Mutating an antibody Fv against an Ig-like domain-containing protein

The target is an Ig-like domain-containing protein: CSSLPYRSRLRQEDSPPRIVEHPSDLIVSKGEPATLNCKAEGRPAPTVEWYKDGERVETDRDNPRSHRMLLPSGSLFFLRIVHGRRSKPDDGSYVCVARNYLGEAVSHNASLEVASKYSFPPLLQVIGACGDH

The starting Fv, numbered sequentially along each chain: VH: QVQLVQSGAEVKKPGASVKVSCKASGYSFNKFLIHWVRQAPGQRLEWMGWIVPEYDIAKYSQKFQGRVTITRDTSASTAYMELSSLRSEDTAVYYCAGDYLSSSVGRAFAYWGQGTLVTVSS VL: DIQMTQSPSTLSASVGDRVTITCRASQSIDDDLAWYQQKPGKAPKLLIYDASSLASGVPSRFSGSGSGTEFTLTISSLQPDDFATYYCQQNLLVYATFGQGTKVEIK

Computed backbone of the complex, before any changes:
């Protein structure tokens, strides 16, 4: 137990969130795994949430059956990229947001593009693998 | 060539636990989902859960949630399935299966272990 | 959960017959369906993935079709090696579910 400076020790370690690893743009094929990286620092350790096109991303923390898994680091792992009639595609613009009681930090945007499979794309058709543009 | 080799048969009493191992060879342990599937005598295949070895993420069938634990040892290229509070209905052959994550093969259980018979009797 | 129902449960056929097995999903699974062959005392063997793609080393007499909720496995000319139990399996996303199986027997 410290003497007179008890108050100075109680809150000195706490800090607002900071994003130390931002997500990068990805181009992935339907059905492949993918990871959008995000690491945040702060004290207390921040919670991380993801947003796609401004809407909160459902993960396995919300629904255990979700194909989107929030890793302990804060990164978003897609077990299998979804692009189909019944499910909204995973492509979009993503940010991670780290929060603790001292504030929040928002990452850079990262685009995730989902490419269609092609049987034998020509080299010029690599654009077609990303080709919903 | 990918192979999945499982531990040997086990005989257990009700209430005990069993832990079955599944050693992968042919490289790319982190490139698979490892699934566990059981089959009681004369019954259908029943999926129990899977693990993503790279991230140590396991998910379980709701039927087995709370009784099954799936783990891995990456340095040994081995996955494990532990089933607790065994009952006579748990008598079955337990398989591990590899689901290679490449889109060129699709999502399917392309590689299977030889199976491990677990017998639960009083 | 997505339930998978196979039809028929048992099928008697002769060598050379065309055999058709049907699998129905309780909700759409797009083309995320696999077919397996299993012989007594053996692990299942992958035949078809993505509803219609033939797995490596599988004879071309096997074919799969369908999407959404209804799927078919066809053996164009049954061979002695084809007497076995066949399972469909959905593998959409996180959880897998198997059909109850179809046993193909010698008539």
């Amino acid at each position: 137990c410290s003497s007179l400076p008890y108050r100075s020790r109680l809150r000195q370690e706490d800090s607002p969130p900071r994003i130390v690893e931002h997500p990068s743009d990805l181009i992935v094929s339907k059905g492949e795994p993918a990871t959008l990286n995000c690491k945040a620092e702060g004290r207390p350790a921040p919670t991380v949430e993801w947003y796609k096109d401004g809407e909160r991303v459902e993960t396995d923390r919300d629904n255990p059956r979700s194909h989107r898994m929030l890793l302990p680091s804060g990164s978003l792992f897609f077990l299998r990229i979804v692009h189909g009639r019944r499910s909204k595609p995973d492509d979009g613009s993503y940010v991670c947001v780290a929060r603790n009681y001292l504030g929040e930090a928002v990452s850079h945007n990262a685009s995730l593009e989902v490419a269609s499979k092609y049987s034998f794309p020509p080299l010029l058709q690599v654009i077609g693998a990303c080709g919903d543009h | 060539q990918v192979q999945l080799v499982q531990s040997g048969a086990e005989v257990k009493k009700p209430g005990a636990s069993v832990k079955v191992s599944c050693k992968a060879s042919g490289y790319s342990f982190n490139k698979f989902l490892i699934h566990w599937v059981r089959q009681a005598p004369g019954q259908r295949l029943e999926w129990m859960g899977w693990i993503v070895p790279e991230y140590d993420i396991a998910k379980y069938s709701q039927k087995f949630q709370g009784r099954v634990t799936i783990t891995r040892d990456t340095s040994a290229s081995t996955a494990y399935m532990e089933l607790s509070s065994l009952r006579s209905e748990d008598t079955a052959v337990y398989y591990c299966a590899g689901d290679y994550l490449s889109s060129s093969v699709g999502r399917a259980f392309a590689y299977w272990g030889q199976g491990t018979l677990v017998t639960v009797s009083s | 959960d997505i339930q998978m129902t196979q039809s028929p449960s048992t099928l008697s056929a002769s060598v050379g017959d065309r055999v058709t097995i049907t699998c129905r999903a309780s909700q759409s699974i797009d083309d995320d369906l696999a077919w397996y062959q299993q012989k007594p005392g053996k692990a299942p063997k992958l035949l078809i993935y993505d509803a219609s793609s033939l797995a490596s080393g599988v004879p071309s007499r096997f074919s799969g079709s369908g999407s959404g909720t209804e799927f078919t496995l066809t053996i164009s000319s049954l061979q002695p090696d084809d007497f076995a139990t066949y399972y469909c399996q959905q593998n959409l996303l996180v959880y897998a579910t198997f059909g109850q199986g179809t046993k193909v027997e010698i008539k």

All structures and binding effects here are model predictions, not experimental findings.

The thing to know about light-chain D30E is that it leaves predicted binding about the same. Asp30 only grazes target Gly84, and the longer glutamate finds no steady partner, so there seems little to gain or lose. The starting design remains the template.

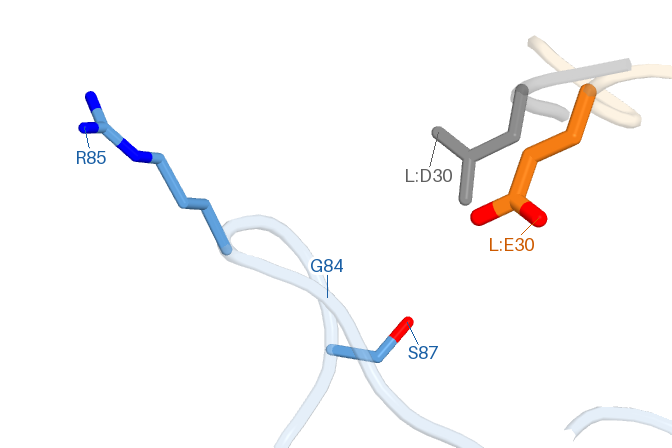
Light-chain D30E with target Gly84, Arg85 and Ser87; the old side chain is gray, the new one orange and the target's residues blue. The close-ups each come from a single predicted structure, whose polar contacts are dashed; the discussion ignores those that don't recur across predictions.

Heavy-chain L33Q with light-chain D31E+Y95K likely makes a far looser binder. In the template, heavy-chain Leu33 rests on target Leu79, light-chain Tyr95 lies against target Arg65, and light-chain Asp31 skims target Lys30. The variant cannot be placed reliably. Putting an amide beside leucine or a lysine beside arginine could be costly, but the effects cannot be separated.

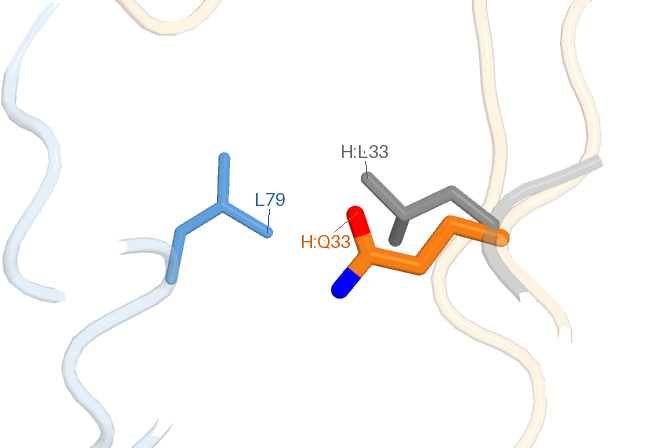
Heavy-chain L33Q with target Leu79, the variant laid onto the earlier design's pose.

In silico, light-chain S28D should not appreciably alter affinity. Ser28 hardly reaches target Arg86, whereas aspartate lies against it and forms a salt bridge. Perhaps the cost of desolvating the charges cancels their attraction. The mutation is not kept.

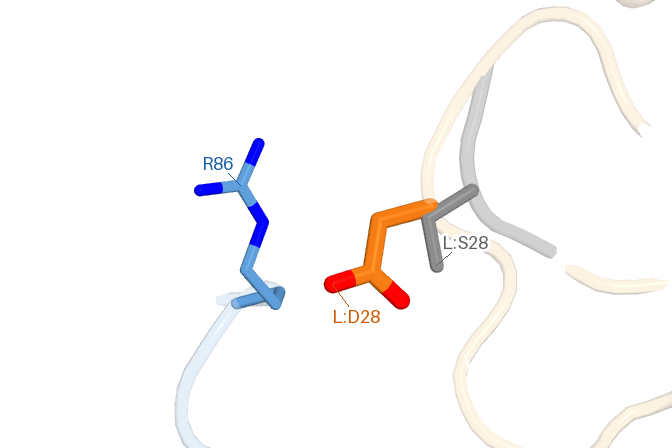
Light-chain S28D with target Arg86.

With heavy-chain L101N and light-chain L93W+V94N, the binder is predicted to underperform the template. Heavy-chain Asn101 trades leucine's contact with target Pro33 for Gly31 and Glu32, hydrogen bonding to the Gly31 backbone. Light-chain Trp93 reaches target Arg65, His67 and Val82, where leucine made only glancing contacts. Light-chain Asn94 gives up target His67 but bonds to the backbone of Pro64 and Ser66. The new polar bonds may not repay the loss of two hydrophobic side chains.

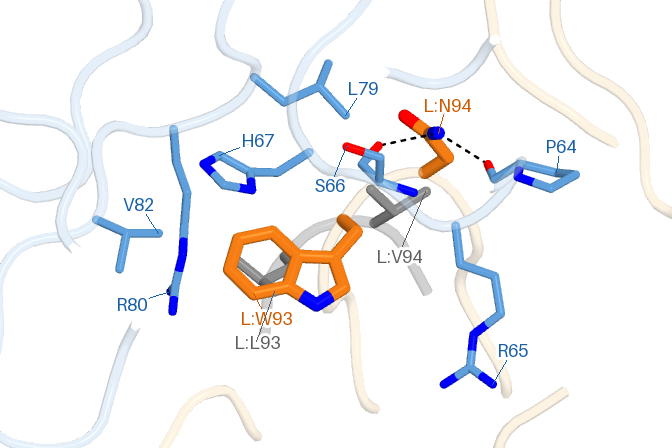
Light-chain L93W+V94N with target Pro64, Arg65, Ser66, His67 and Val82.

According to the structural model, light-chain S28L+L92Y+L93G leaves binding essentially unaffected. Leu28 settles against target Arg86, while positions 92 and 93 touch the target only lightly before and after. Light-chain Asn91 gains a hydrogen bond to target Arg80, without evident net benefit. The two original leucines appear dispensable here, and the template stands.

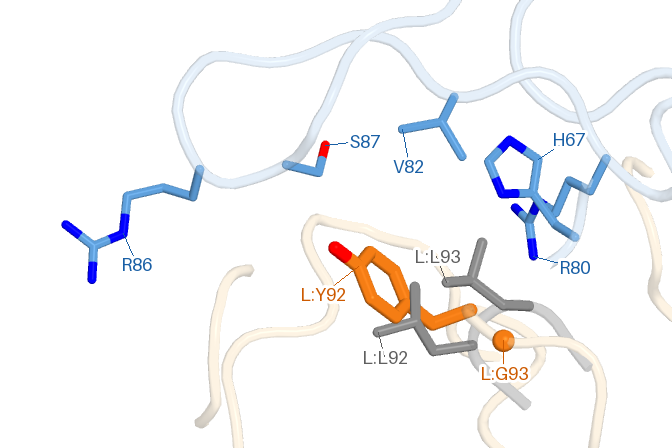
Light-chain L92Y+L93G with target His67, Arg80, Val82, Arg86 and Ser87.

Heavy-chain Y55L+L101M with light-chain L92I greatly weakens the predicted interaction, leaving no dependable binding mode. Heavy-chain Tyr55 normally hydrogen bonds to target Thr35 and covers Leu71 and Phe77. Leucine has neither the hydroxyl nor the ring, making it the natural suspect, although the mutations beside target Pro33 and Arg80 may contribute.

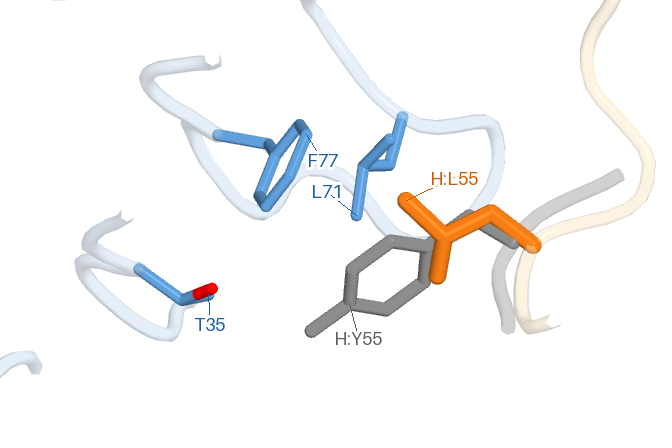
Heavy-chain Y55L with target Thr35, Leu71 and Phe77.

Heavy-chain K59D+S103Y with light-chain V94H is expected to loosen binding sharply. The model finds no convincing pose, so only the old contacts offer clues. Heavy-chain Lys59 pairs with target Asp60, which an aspartate should repel. Heavy-chain Ser103 hydrogen bonds to target Glu32, and light-chain Val94 fits against target Arg65 and His67; neither site may have room for a ring.

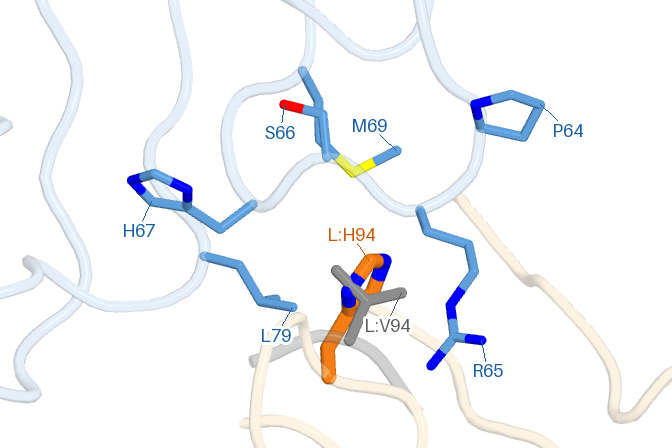
Light-chain V94H with target Pro64, Arg65, Ser66, His67, Met69 and Leu79.

In silico, heavy-chain I57L with light-chain D30E+L92D should raise affinity. The pose shifts, and heavy-chain Leu57 keeps target Met69 while exchanging Leu71 for Phe77. Light-chain Asp92 forms a salt bridge with target Arg65, where leucine merely brushed Arg80. Light-chain Glu30 has no steady contact and was neutral alone, so the other two mutations are likelier contributors. This variant becomes the template.

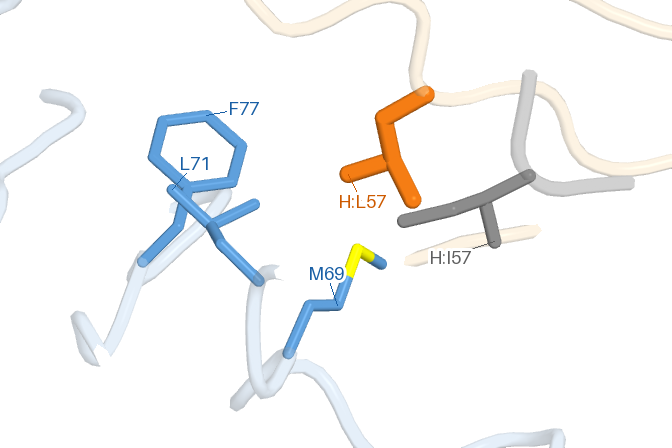
Heavy-chain I57L with target Met69, Leu71 and Phe77.

Carrying heavy-chain L33T+S103T and light-chain V94I, the modelled binder falls short of the new template. Heavy-chain Thr33 loses a faint contact with target Leu79, while heavy-chain Thr103 retains the backbone hydrogen bond to target Glu32. Light-chain Ile94 extends from target Met69 to Arg65, Ser66 and Leu79, and more packing appears elsewhere. The contacts do not readily explain the decline.

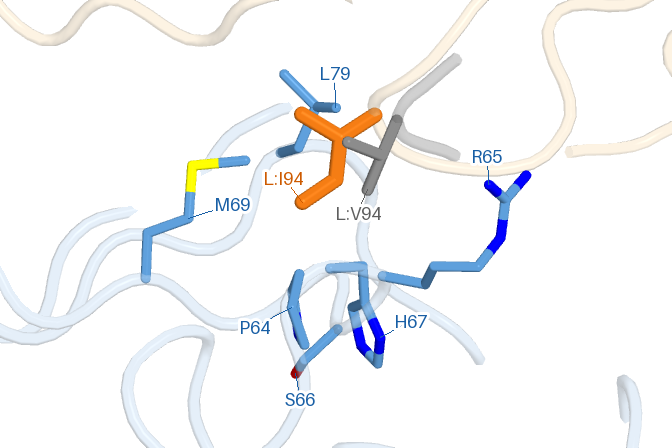
Light-chain V94I with target Pro64, Arg65, Ser66, His67, Met69 and Leu79.

According to the model, heavy-chain V52W+E54Q with light-chain D32Y greatly decreases binding. Heavy-chain Trp52 adds target Leu71 to valine's Phe77 contact, light-chain Tyr32 leans more fully on target Arg80, and heavy-chain position 54 stays unengaged. But the pose moves: heavy-chain Tyr55 loses its bond to target Thr35, and both it and heavy-chain Leu57 leave target Phe77. The bulky tryptophan may be displacing its neighbours.

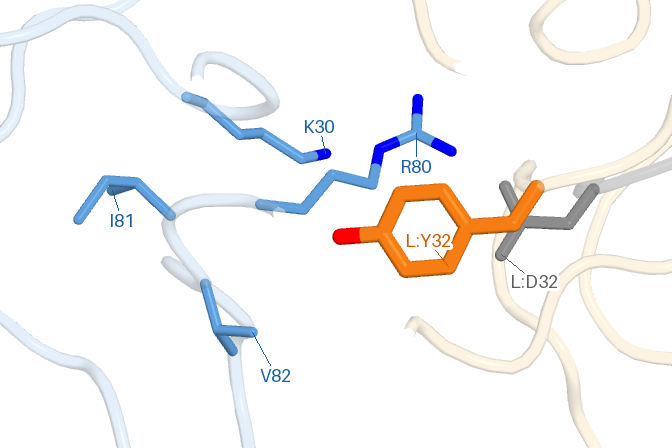
Light-chain D32Y with target Lys30, Arg80, Ile81 and Val82.

The point about heavy-chain Y55D+L57W+R107K is that it severely weakens the predicted interaction. No trustworthy pose emerges. Asp55 would put a charge where tyrosine covered target Leu71 and Phe77, and Trp57 may crowd target Met69 and Phe77. Lys107, meanwhile, preserves the positive charge that sat beside target Arg80.

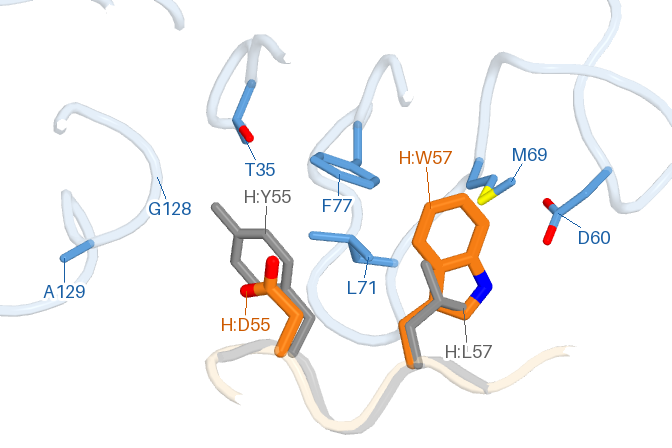
Heavy-chain Y55D+L57W with target Thr35, Met69, Leu71 and Phe77, the variant laid onto the earlier design's pose.

Heavy-chain D99G+R107N with light-chain Y95F is predicted to make a tighter binder. Heavy-chain Asn107 hydrogen bonds to target Arg80, replacing a close approach between two arginines. Light-chain Phe95 keeps target Arg65 and adds Pro64. Heavy-chain position 99 has no steady contact either way, and the pose shifts, with heavy-chain Ser103 losing its backbone bond to target Glu32. Relief of repulsion is a plausible explanation, though not isolated. All three mutations enter the template.

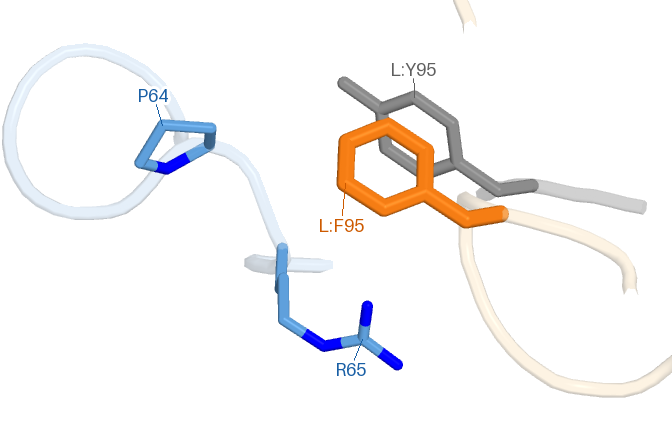
Light-chain Y95F with target Pro64 and Arg65.

In silico, light-chain I29V should leave affinity much as it is. Neither side chain engages the target consistently, so removing a methyl group probably matters little. Isoleucine stays.

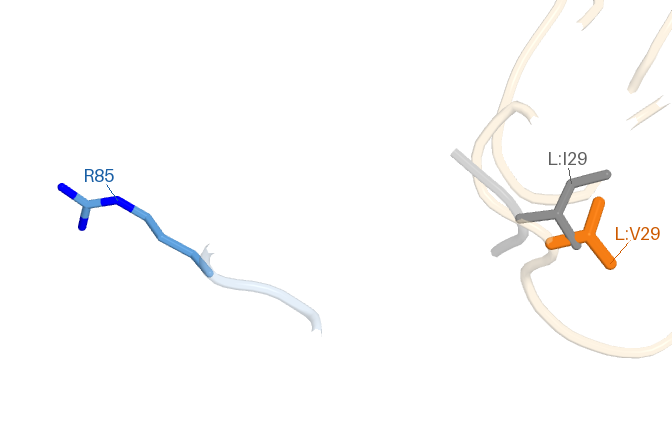
Light-chain I29V with target Arg85.

With light-chain S28Y+L93E+F95W, the binder is computed to underperform the template. Tyr28 gains target Arg85 and position 93 remains unengaged, but Trp95 loses target Pro64, and light-chain Val94 comes off target Arg65. The larger ring may unsettle this packing. New salt bridges, from light-chain Glu30 and Asp92 to target Lys30 and Arg86 respectively, apparently do not compensate.

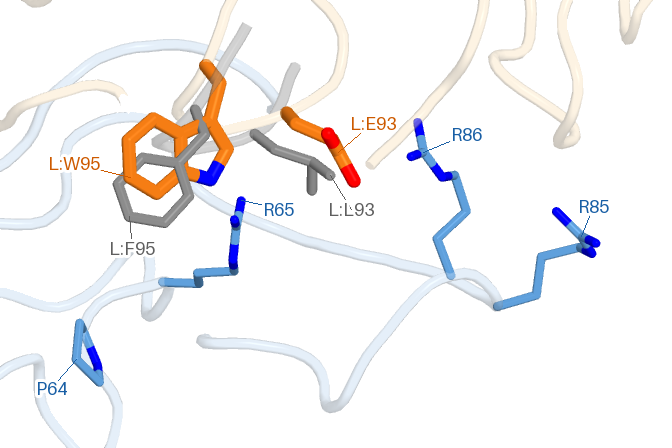
Light-chain L93E+F95W with target Pro64, Arg65, Arg85 and Arg86.

According to the structural model, light-chain E30S leaves binding about unchanged. In the current template Glu30 forms a salt bridge with target Arg85, whereas serine just skims Arg86. That bridge therefore seems to be worth little. The template keeps its glutamate.

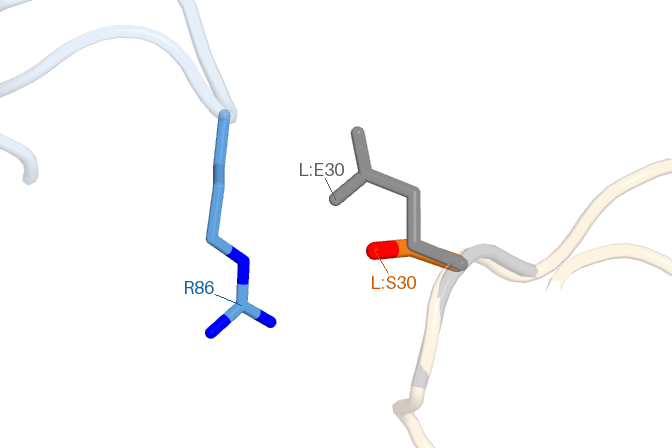
Light-chain E30S with target Arg86, the old binder laid onto the new pose.

The thing to know about light-chain N91M is that it strengthens the predicted interaction. Asn91 has no steady partner, and methionine only lightly touches target Leu79 and Arg86. The gain belongs to this mutation alone, but such slim contacts hardly explain it; a nonpolar side chain may support the loop better. Met91 joins the template.

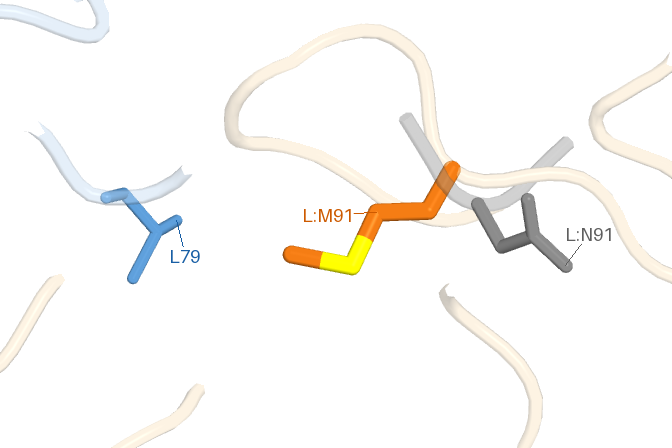
Light-chain N91M with target Leu79.

Heavy-chain L33Q+L57M with light-chain L93R is expected to make a far looser binder. Heavy-chain Gln33 turns a faint contact with target Arg80 into a hydrogen bond, and heavy-chain Met57 adds target Leu71. Light-chain Arg93 abandons target His67 to bond with Ser87. Elsewhere, heavy-chain Val52 loses target Phe77 and light-chain Val94 loses target His67. The lost packing may outweigh the added hydrogen bonds.

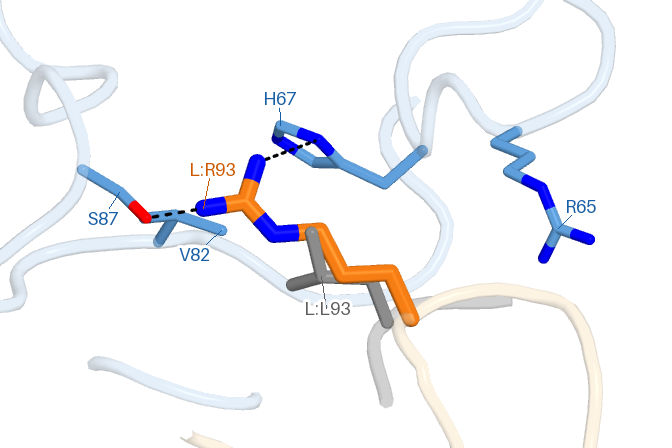
Light-chain L93R with target Arg65, His67, Val82 and Ser87.

The best design overall carries heavy-chain I57L+D99G+R107N and light-chain D30E+N91M+L92D+Y95F, and is predicted to bind far better than the start: VH: QVQLVQSGAEVKKPGASVKVSCKASGYSFNKFLIHWVRQAPGQRLEWMGWIVPEYDLAKYSQKFQGRVTITRDTSASTAYMELSSLRSEDTAVYYCAGGYLSSSVGNAFAYWGQGTLVTVSS VL: DIQMTQSPSTLSASVGDRVTITCRASQSIEDDLAWYQQKPGKAPKLLIYDASSLASGVPSRFSGSGSGTEFTLTISSLQPDDFATYYCQQMDLVFATFGQGTKVEIK

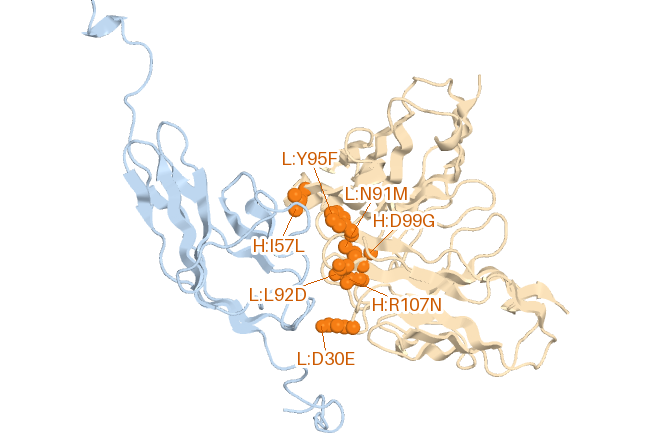
The final complex, with the target pale blue, the binder pale orange and side chains that differ from the start as orange spheres.

The predictions favor a closely fitted hydrophobic surface over target Met69, Leu71, Phe77 and Leu79. Heavy-chain Trp50, Val52, Tyr55 and Leu57 provide it, with the tyrosine also bonding to target Thr35. Alongside, heavy-chain Leu101 covers target Pro33 and Phe77, and heavy-chain Lys59 supplies a positive charge for target Asp60. The target loop from Pro64 to His67 is met by nonpolar light-chain Leu93, Val94 and Phe95, and methionine is preferred to asparagine at light-chain 91.

Around the target's basic residues, the favored design has a neutral hydrogen-bonding side chain at heavy-chain 107 for Arg80, and acids at light-chain 1, 30, 32 and 92 for Arg65, Lys30 and Arg86. A single peripheral salt bridge, however, appears to add little.

The predictions argue against polar replacements for heavy-chain Leu33, losing heavy-chain Tyr55, reversing the charge at heavy-chain 59, and introducing tryptophan at heavy-chain 52 or 57 or light-chain 93 or 95, though each warning comes from combined mutations. Above all, they favor preserving the packing on target Phe77 and the Pro64 to His67 loop over adding contacts at its expense.